The starting design is a 126-residue nanobody modelled against a fibronectin type-III domain-containing protein from Caldanaerobacter subterraneus subsp. tengcongensis. It lays CDR3 across the target's strands, while CDR1 rests on neighbouring loops.

Target: MTVPDEPVGFWVESIPGNDHTLLLTWSETKGAKYYEIYLVSDSTYKFIASTDKLEYYVTNLSPNTKYTFALIAVNELGPSNFVTASSTTDRGGHHHHHH

Starting design: QVQLQESGGGLVMTGGSLRLSCAVSGRADYIKAYAWFRQAPGKEREFVSGMDSDDGTTYSADSVKDRFTISRDKTKNTVYLQMNSLKPEDTAVYYCAASYLYGSNSIYEEDLYSYWGQGTQVTVSS

Co-folded model of the target and the binder:
Amino acid sequence: MTVPDEPVGFWVESIPGNDHTLLLTWSETKGAKYYEIYLVSDSTYKFIASTDKLEYYVTNLSPNTKYTFALIAVNELGPSNFVTASSTTDRGGHHHHHH
Amino acid sequence: QVQLQESGGGLVMTGGSLRLSCAVSGRADYIKAYAWFRQAPGKEREFVSGMDSDDGTTYSADSVKDRFTISRDKTKNTVYLQMNSLKPEDTAVYYCAASYLYGSNSIYEEDLYSYWGQGTQVTVSS
């Protein structure tokens, strides 16, 4: 028995009309019992949540802001290597289109 | 899953010493950061001391610098907080915390840590 495989299919999506939330999704990871999600910036990590599901909504974010997250899979033996993914929250207020 | 259990709290006189222990169950080899936090009644939980488990670098809040020392015994999977020259303002519940991730600027932040013990009470009397 080994630590879980590194997660794959980790994706972060903006939610149209919701400028304070991002949706994280990933694939089922061999060996995982649960997952840990961290917010990443410049050599810092902030723990967001643990979940046994394959998706998570991160709320209370600032509008029009890029966020990077780290995901690890965890079992009784320990963590996988982490993977990262990023997205930008929807724009707050109004925005302009250029054509 | 990592579990943390603190022990060694109790009643001690001003100027006394106390050593807290944090037993780490599960595989500690992957933990990158350990810390002690404390919470006094009516106050927010605050950082006391922390450690990069890879290179052994330690960090301490100014209020406990030179009095408190974090250390780790890898063979016993135990983290310690040696507290010397105790003052009444050190009275608090002390929590051990751990994370699989480390960032030098985040070691001080409660939000880095995903694993927490239940706490042990330290009471310093006059």

Numbering is sequential along each chain, not by an antibody scheme. All structures and binding outcomes here are computed, and none has been measured. Each round modifies the best design so far, the baseline.

We begin with Leu101Phe + Tyr113Ile in CDR3. Leu101 sits against the target's Tyr38, Tyr45 and Phe82, while Tyr113 only grazes its Phe47. The prediction is that binding is sharply down, with no reliable pose. A phenyl ring may crowd that aromatic cluster, but the two substitutions cannot be separated.

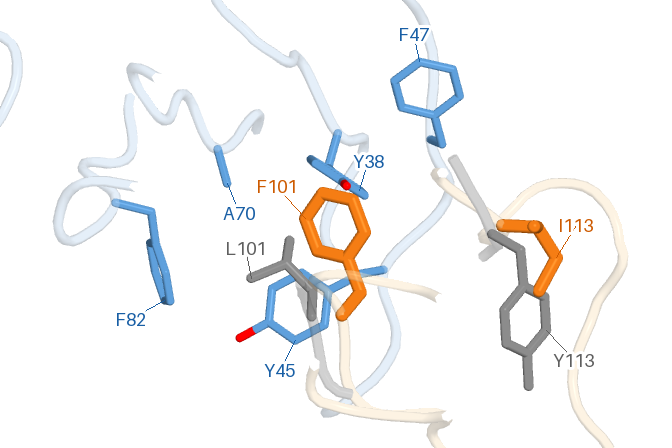
Leu101Phe + Tyr113Ile overlaid on the earlier pose near target Tyr38, Tyr45, Phe47 and Phe82, with old side chains gray, new ones orange and target residues blue. The close-ups each come from a single predicted structure, whose polar contacts are dashed; only those that persist from model to model count as bonds in the text.

Next is Ser114Lys, also in CDR3, where the serine hydrogen-bonds to the target's Tyr38 and lies against Phe47. Predicted recognition of the target is far poorer than in the baseline, and no dependable complex emerges. A long, charged side chain probably cannot fit beside those rings.

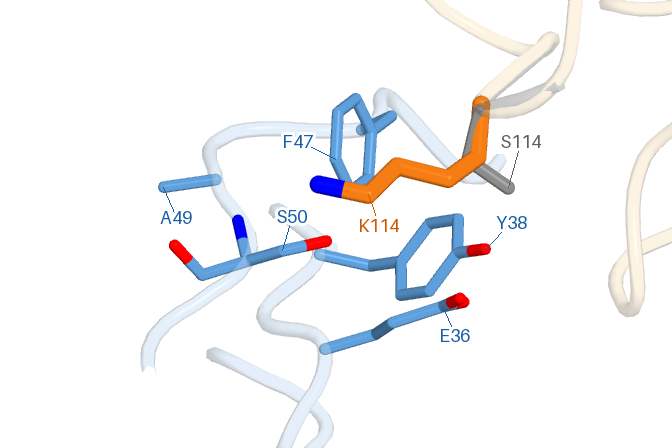
Ser114Lys overlaid on the earlier pose, with target Glu36, Tyr38 and Phe47.

Ser114Ala removes the hydroxyl that bonds to the target's Tyr38. Modelling suggests that the binder gains affinity, and this becomes the baseline. Ala114 keeps the Phe47 contact without the hydrogen bond, while the binder's Tyr100 slips off target Val74. Perhaps that bond never repaid the cost of shedding water from the hydroxyl, and a methyl suits this aromatic surface better.

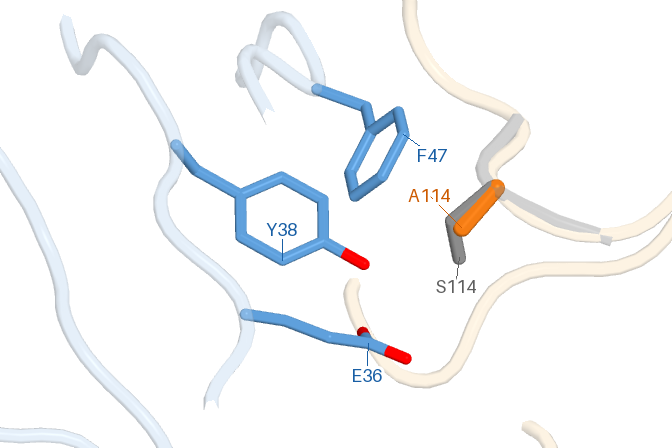
Ser114Ala with target Glu36, Tyr38 and Phe47.

Tyr115Gln replaces a CDR3 residue that hydrogen-bonds to the target's Tyr34 and Glu36 and also leans on Glu36. Predicted affinity falls far below the baseline, and the placement becomes uncertain. Glutamine can hydrogen-bond too, but presumably lacks the reach and rigid, flat surface needed here.

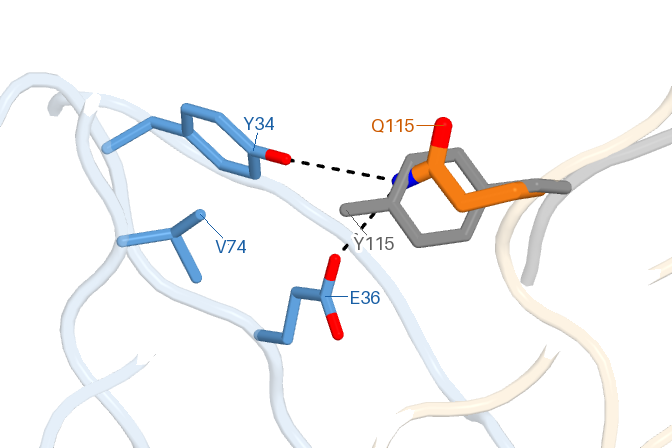
Tyr115Gln with target Tyr34, Glu36 and Val74.

Tyr100Lys takes out a CDR3 ring that rests on the target's Ile72 and Pro79. The computed call is a steep drop in binding, without a trustworthy pose. That patch is nonpolar, so a flexible chain ending in a charge is probably a poor cover for it.

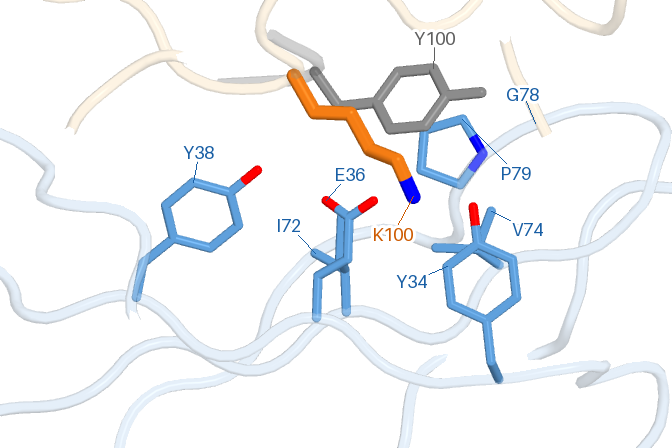
Tyr100Lys overlaid on the earlier pose, with target Glu36, Ile72, Val74 and Pro79.

Ser99Gly alters the adjacent binder residue, which just brushes the target's Tyr38. Recognition is predicted to be much poorer, with no settled pose. So slight a contact hardly explains this; glycine may loosen the backbone that positions Tyr100 and Leu101.

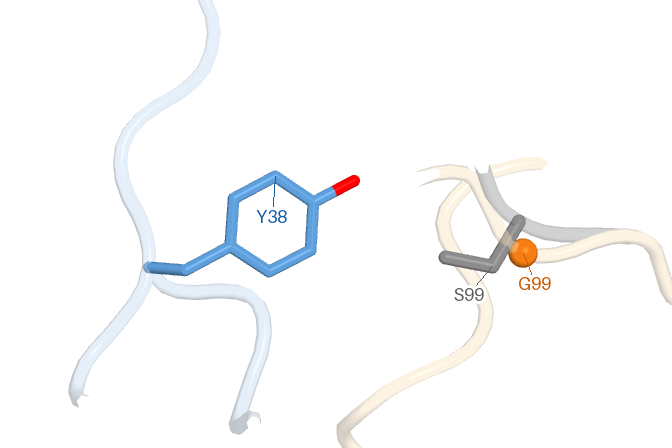
Ser99Gly overlaid on the earlier pose, with target Tyr38.

In CDR1, Tyr30Phe strips the hydroxyl from a ring lying on the target's Val3, Leu77 and Pro79. The model suggests that the binder retains about the same affinity, so the baseline stays. Phe30 keeps those contacts and adds Gly78, and the binder's Tyr100 regains Val74. The hydroxyl appears dispensable on these nonpolar loops.

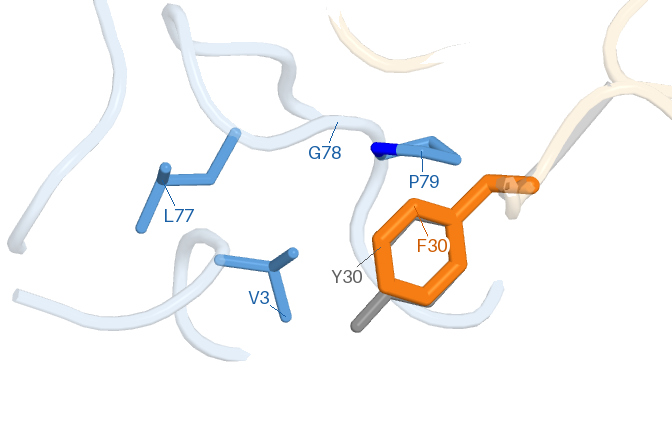
Tyr30Phe with target Val3, Leu77, Gly78 and Pro79.

Tyr30Val puts a short, branched side chain on the same patch. Expected affinity decreases relative to the baseline. Val30 holds only the target's Pro79, and although the binder's Arg27 now hydrogen-bonds to the Leu77 backbone and Tyr100 reaches Val74, these do not compensate. Valine seems too small to span what either ring covers.

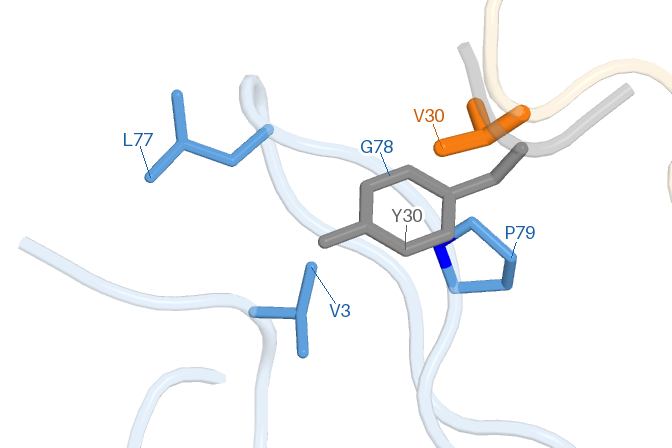
Tyr30Val with target Val3, Leu77, Gly78 and Pro79.

Tyr34Phe + Thr57Ser changes the binder's own Tyr34 in CDR1 and Thr57 in CDR2, neither in lasting contact with the target. The prediction has binding up, and both are carried forward. Neither new residue engages the target. Tyr100 recovers target Val74, but it also did so in both position 30 variants without improving them, so the contacts leave this gain unexplained. An indirect effect on loop shape is possible, from either substitution or both.

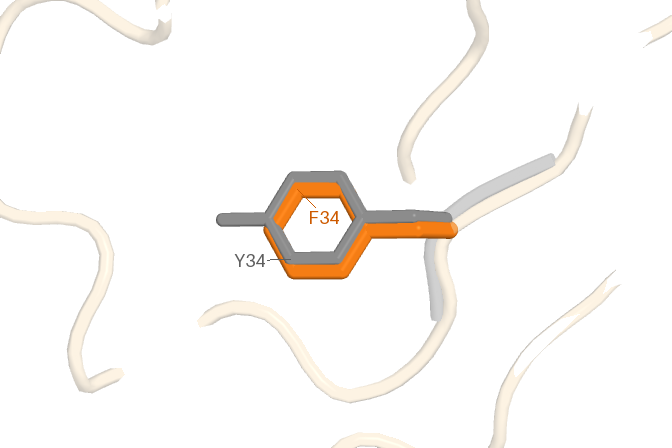
The binder's Tyr34Phe, with no target residue close enough to be drawn.

Tyr100Arg replaces the ring now covering the target's Ile72, Val74 and Pro79. Modelled recognition is far poorer than in the baseline, and the pose is unreliable. Arginine has a flat end, but its charge probably suits this hydrophobic surface badly.

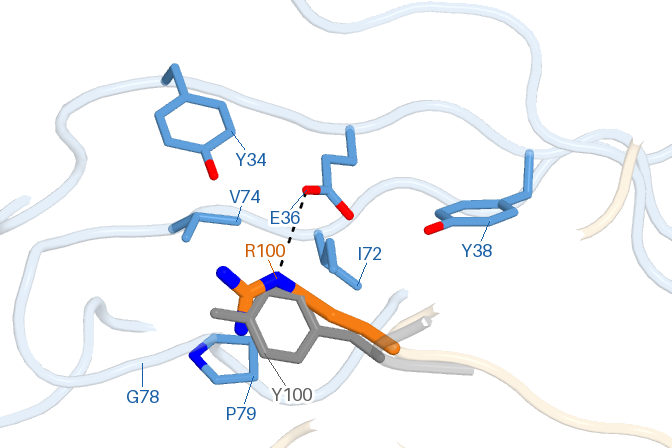
Tyr100Arg with target Glu36, Ile72, Val74 and Pro79.

Tyr100Lys is then tried on the current baseline, removing those same ring contacts. Modelling again suggests a heavy loss of affinity, with no convincing complex. Although the target's Glu36 is nearby, neither basic residue appears able to trade on it enough to replace the ring.

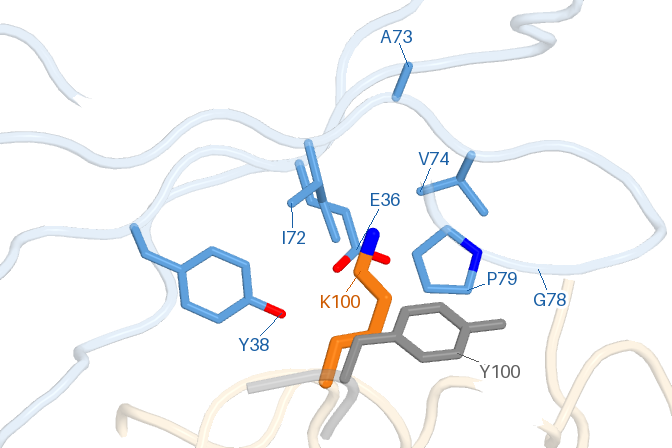
Tyr100Lys overlaid on the earlier pose, with target Glu36, Ile72, Val74 and Pro79.

Asn105Asp adds a charge to a CDR3 residue that skims the target's Ser43 and Thr44. Predicted affinity roughly matches the baseline, which is kept. Asp105 only brushes Thr44, and the position is probably exposed enough for water to accommodate the charge.

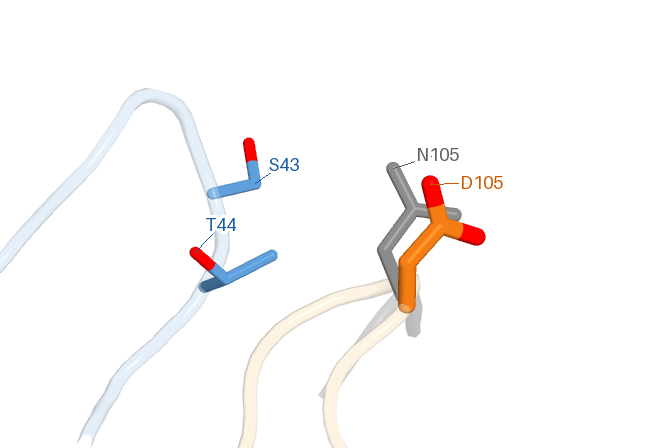
Asn105Asp with target Ser43 and Thr44.

Tyr30Phe + Leu112Asn changes the CDR1 ring on the target's Val3, Leu77 and Pro79, and a CDR3 leucine set against its Tyr45. Here the computed binding is far down. Phe30 touches Val3, Gly78 and Pro79, while Asn112 makes only glancing contact with Tyr38, Tyr45 and Phe47. New hydrogen bonds, from binder Ser99 to target Tyr38 and between the backbones of binder Ser104 and target Ser43, do not rescue it. Since Tyr30Phe alone was neutral on an earlier baseline, lost hydrophobic packing at 112 is the likelier cause.

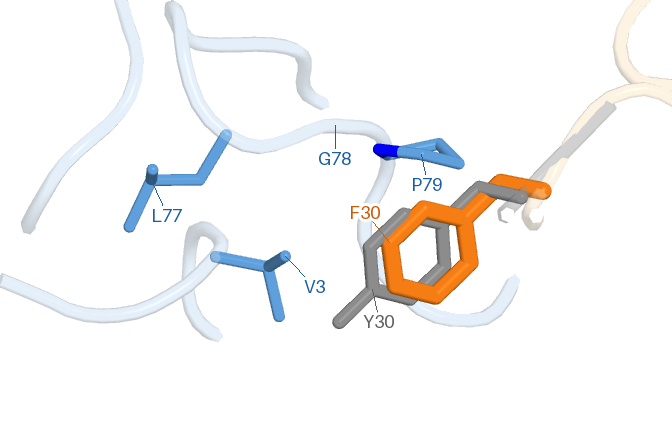
Tyr30Phe with target Val3, Leu77, Gly78 and Pro79.

Ala114Trp puts a large ring system where the methyl meets the target's Phe47. Predicted recognition is much poorer, and no credible pose is found. Taken with lysine, serine and alanine, this suggests room for only a small side chain.

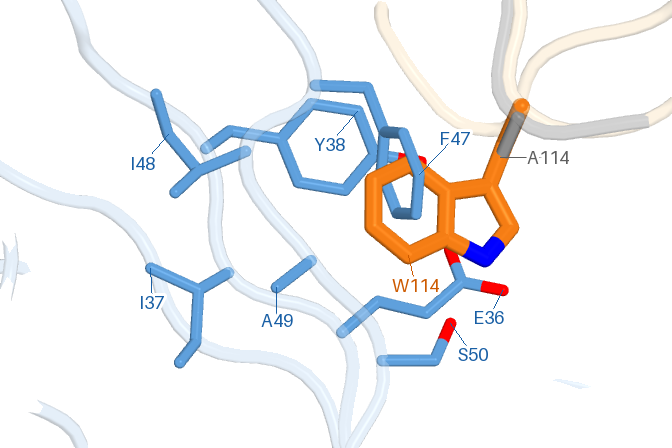
Ala114Trp overlaid on the earlier pose, with target Glu36, Tyr38, Phe47 and Ala49.

In Ser106Gly + Tyr113Pro, the CDR3 serine lies against the target's Thr44 and hydrogen-bonds to the Tyr45 backbone, while Tyr113 has only its marginal contact with Phe47. The model suggests that the binder loses a great deal of affinity, and cannot place it with confidence. Glycine removes the hydroxyl and proline constrains the backbone; either could disturb the loop.

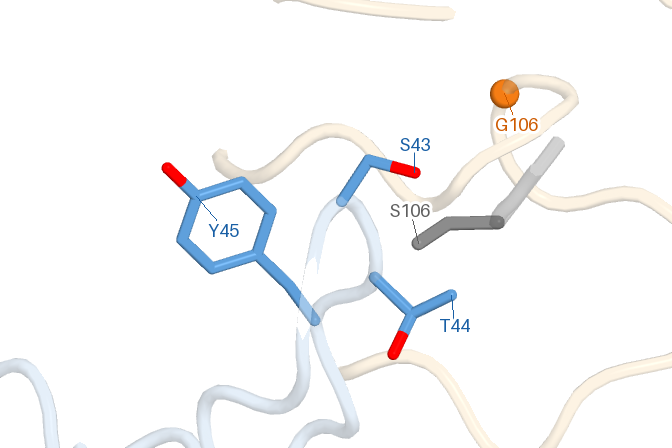
Ser106Gly overlaid on the earlier pose, with target Ser43, Thr44 and Tyr45.

Leu112Phe exchanges the leucine on the target's Tyr45 for an aromatic ring. Predicted affinity rises far above the baseline, and the substitution is kept. Phe112 has the same partner, Tyr45, so the gain plausibly comes from broader ring-against-ring packing, consistent with the poor showing of the asparagine variant.

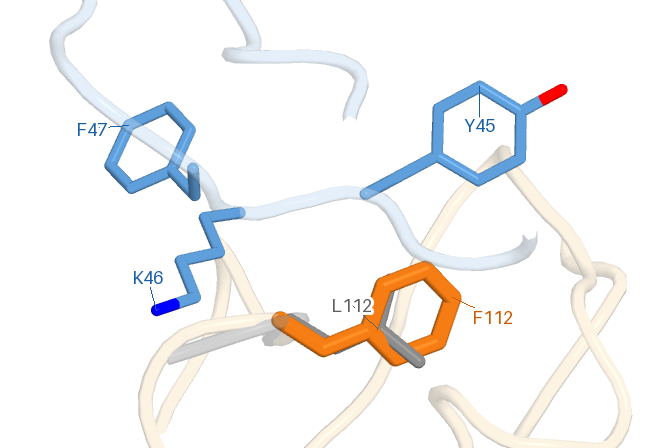
Leu112Phe with target Tyr45, Lys46 and Phe47.

The best design overall therefore carries Tyr34Phe + Thr57Ser + Leu112Phe + Ser114Ala. It is predicted to bind far better than the starting design, with a confidently modelled interface.

Final design: QVQLQESGGGLVMTGGSLRLSCAVSGRADYIKAFAWFRQAPGKEREFVSGMDSDDGSTYSADSVKDRFTISRDKTKNTVYLQMNSLKPEDTAVYYCAASYLYGSNSIYEEDFYAYWGQGTQVTVSS

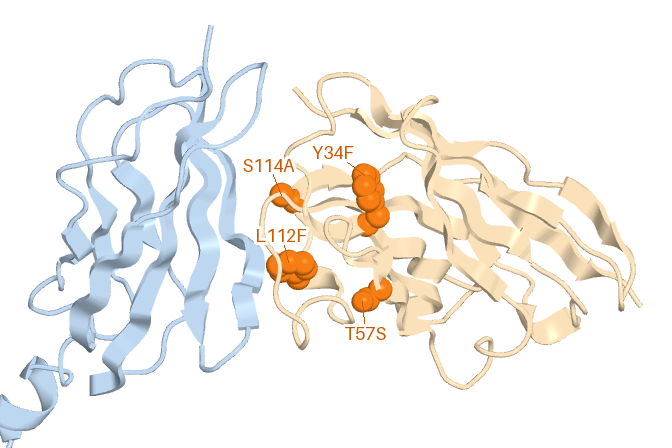
The whole final complex, with the target pale blue, the binder pale orange and the side chains that differ from the start as orange spheres.

For this target, the predictions favor rings over its nonpolar patches: phenylalanine at binder position 112 on Tyr45, tyrosine at 100 over Ile72, Val74, Gly78 and Pro79, and tyrosine or phenylalanine at 30 over Val3 and the Leu77 to Pro79 loop. They also favor a small alanine at 114 against Phe47, tyrosine at 115 to hydrogen-bond with the target's Tyr34 and Glu36, and serine over glycine at 99. The binder's Phe34 and Ser57 help as a pair, for unclear reasons.

The modelled interface also uses binder Leu101 among the target's Tyr38, Tyr45 and Phe82, Ser106 bonded to the Tyr45 backbone, and Asp111, which forms a salt bridge with Lys46 and a backbone hydrogen bond with Phe47. None of these was varied alone, so keeping them, along with Tyr113, is the cautious choice. Position 105 tolerates either asparagine or aspartate. The predictions argue against positive charge at 100, bulk at 114, a short side chain at 30, glutamine at 115 and probably a polar residue at 112. Throughout, they favor well-fitted packing over simply adding hydrogen bonds.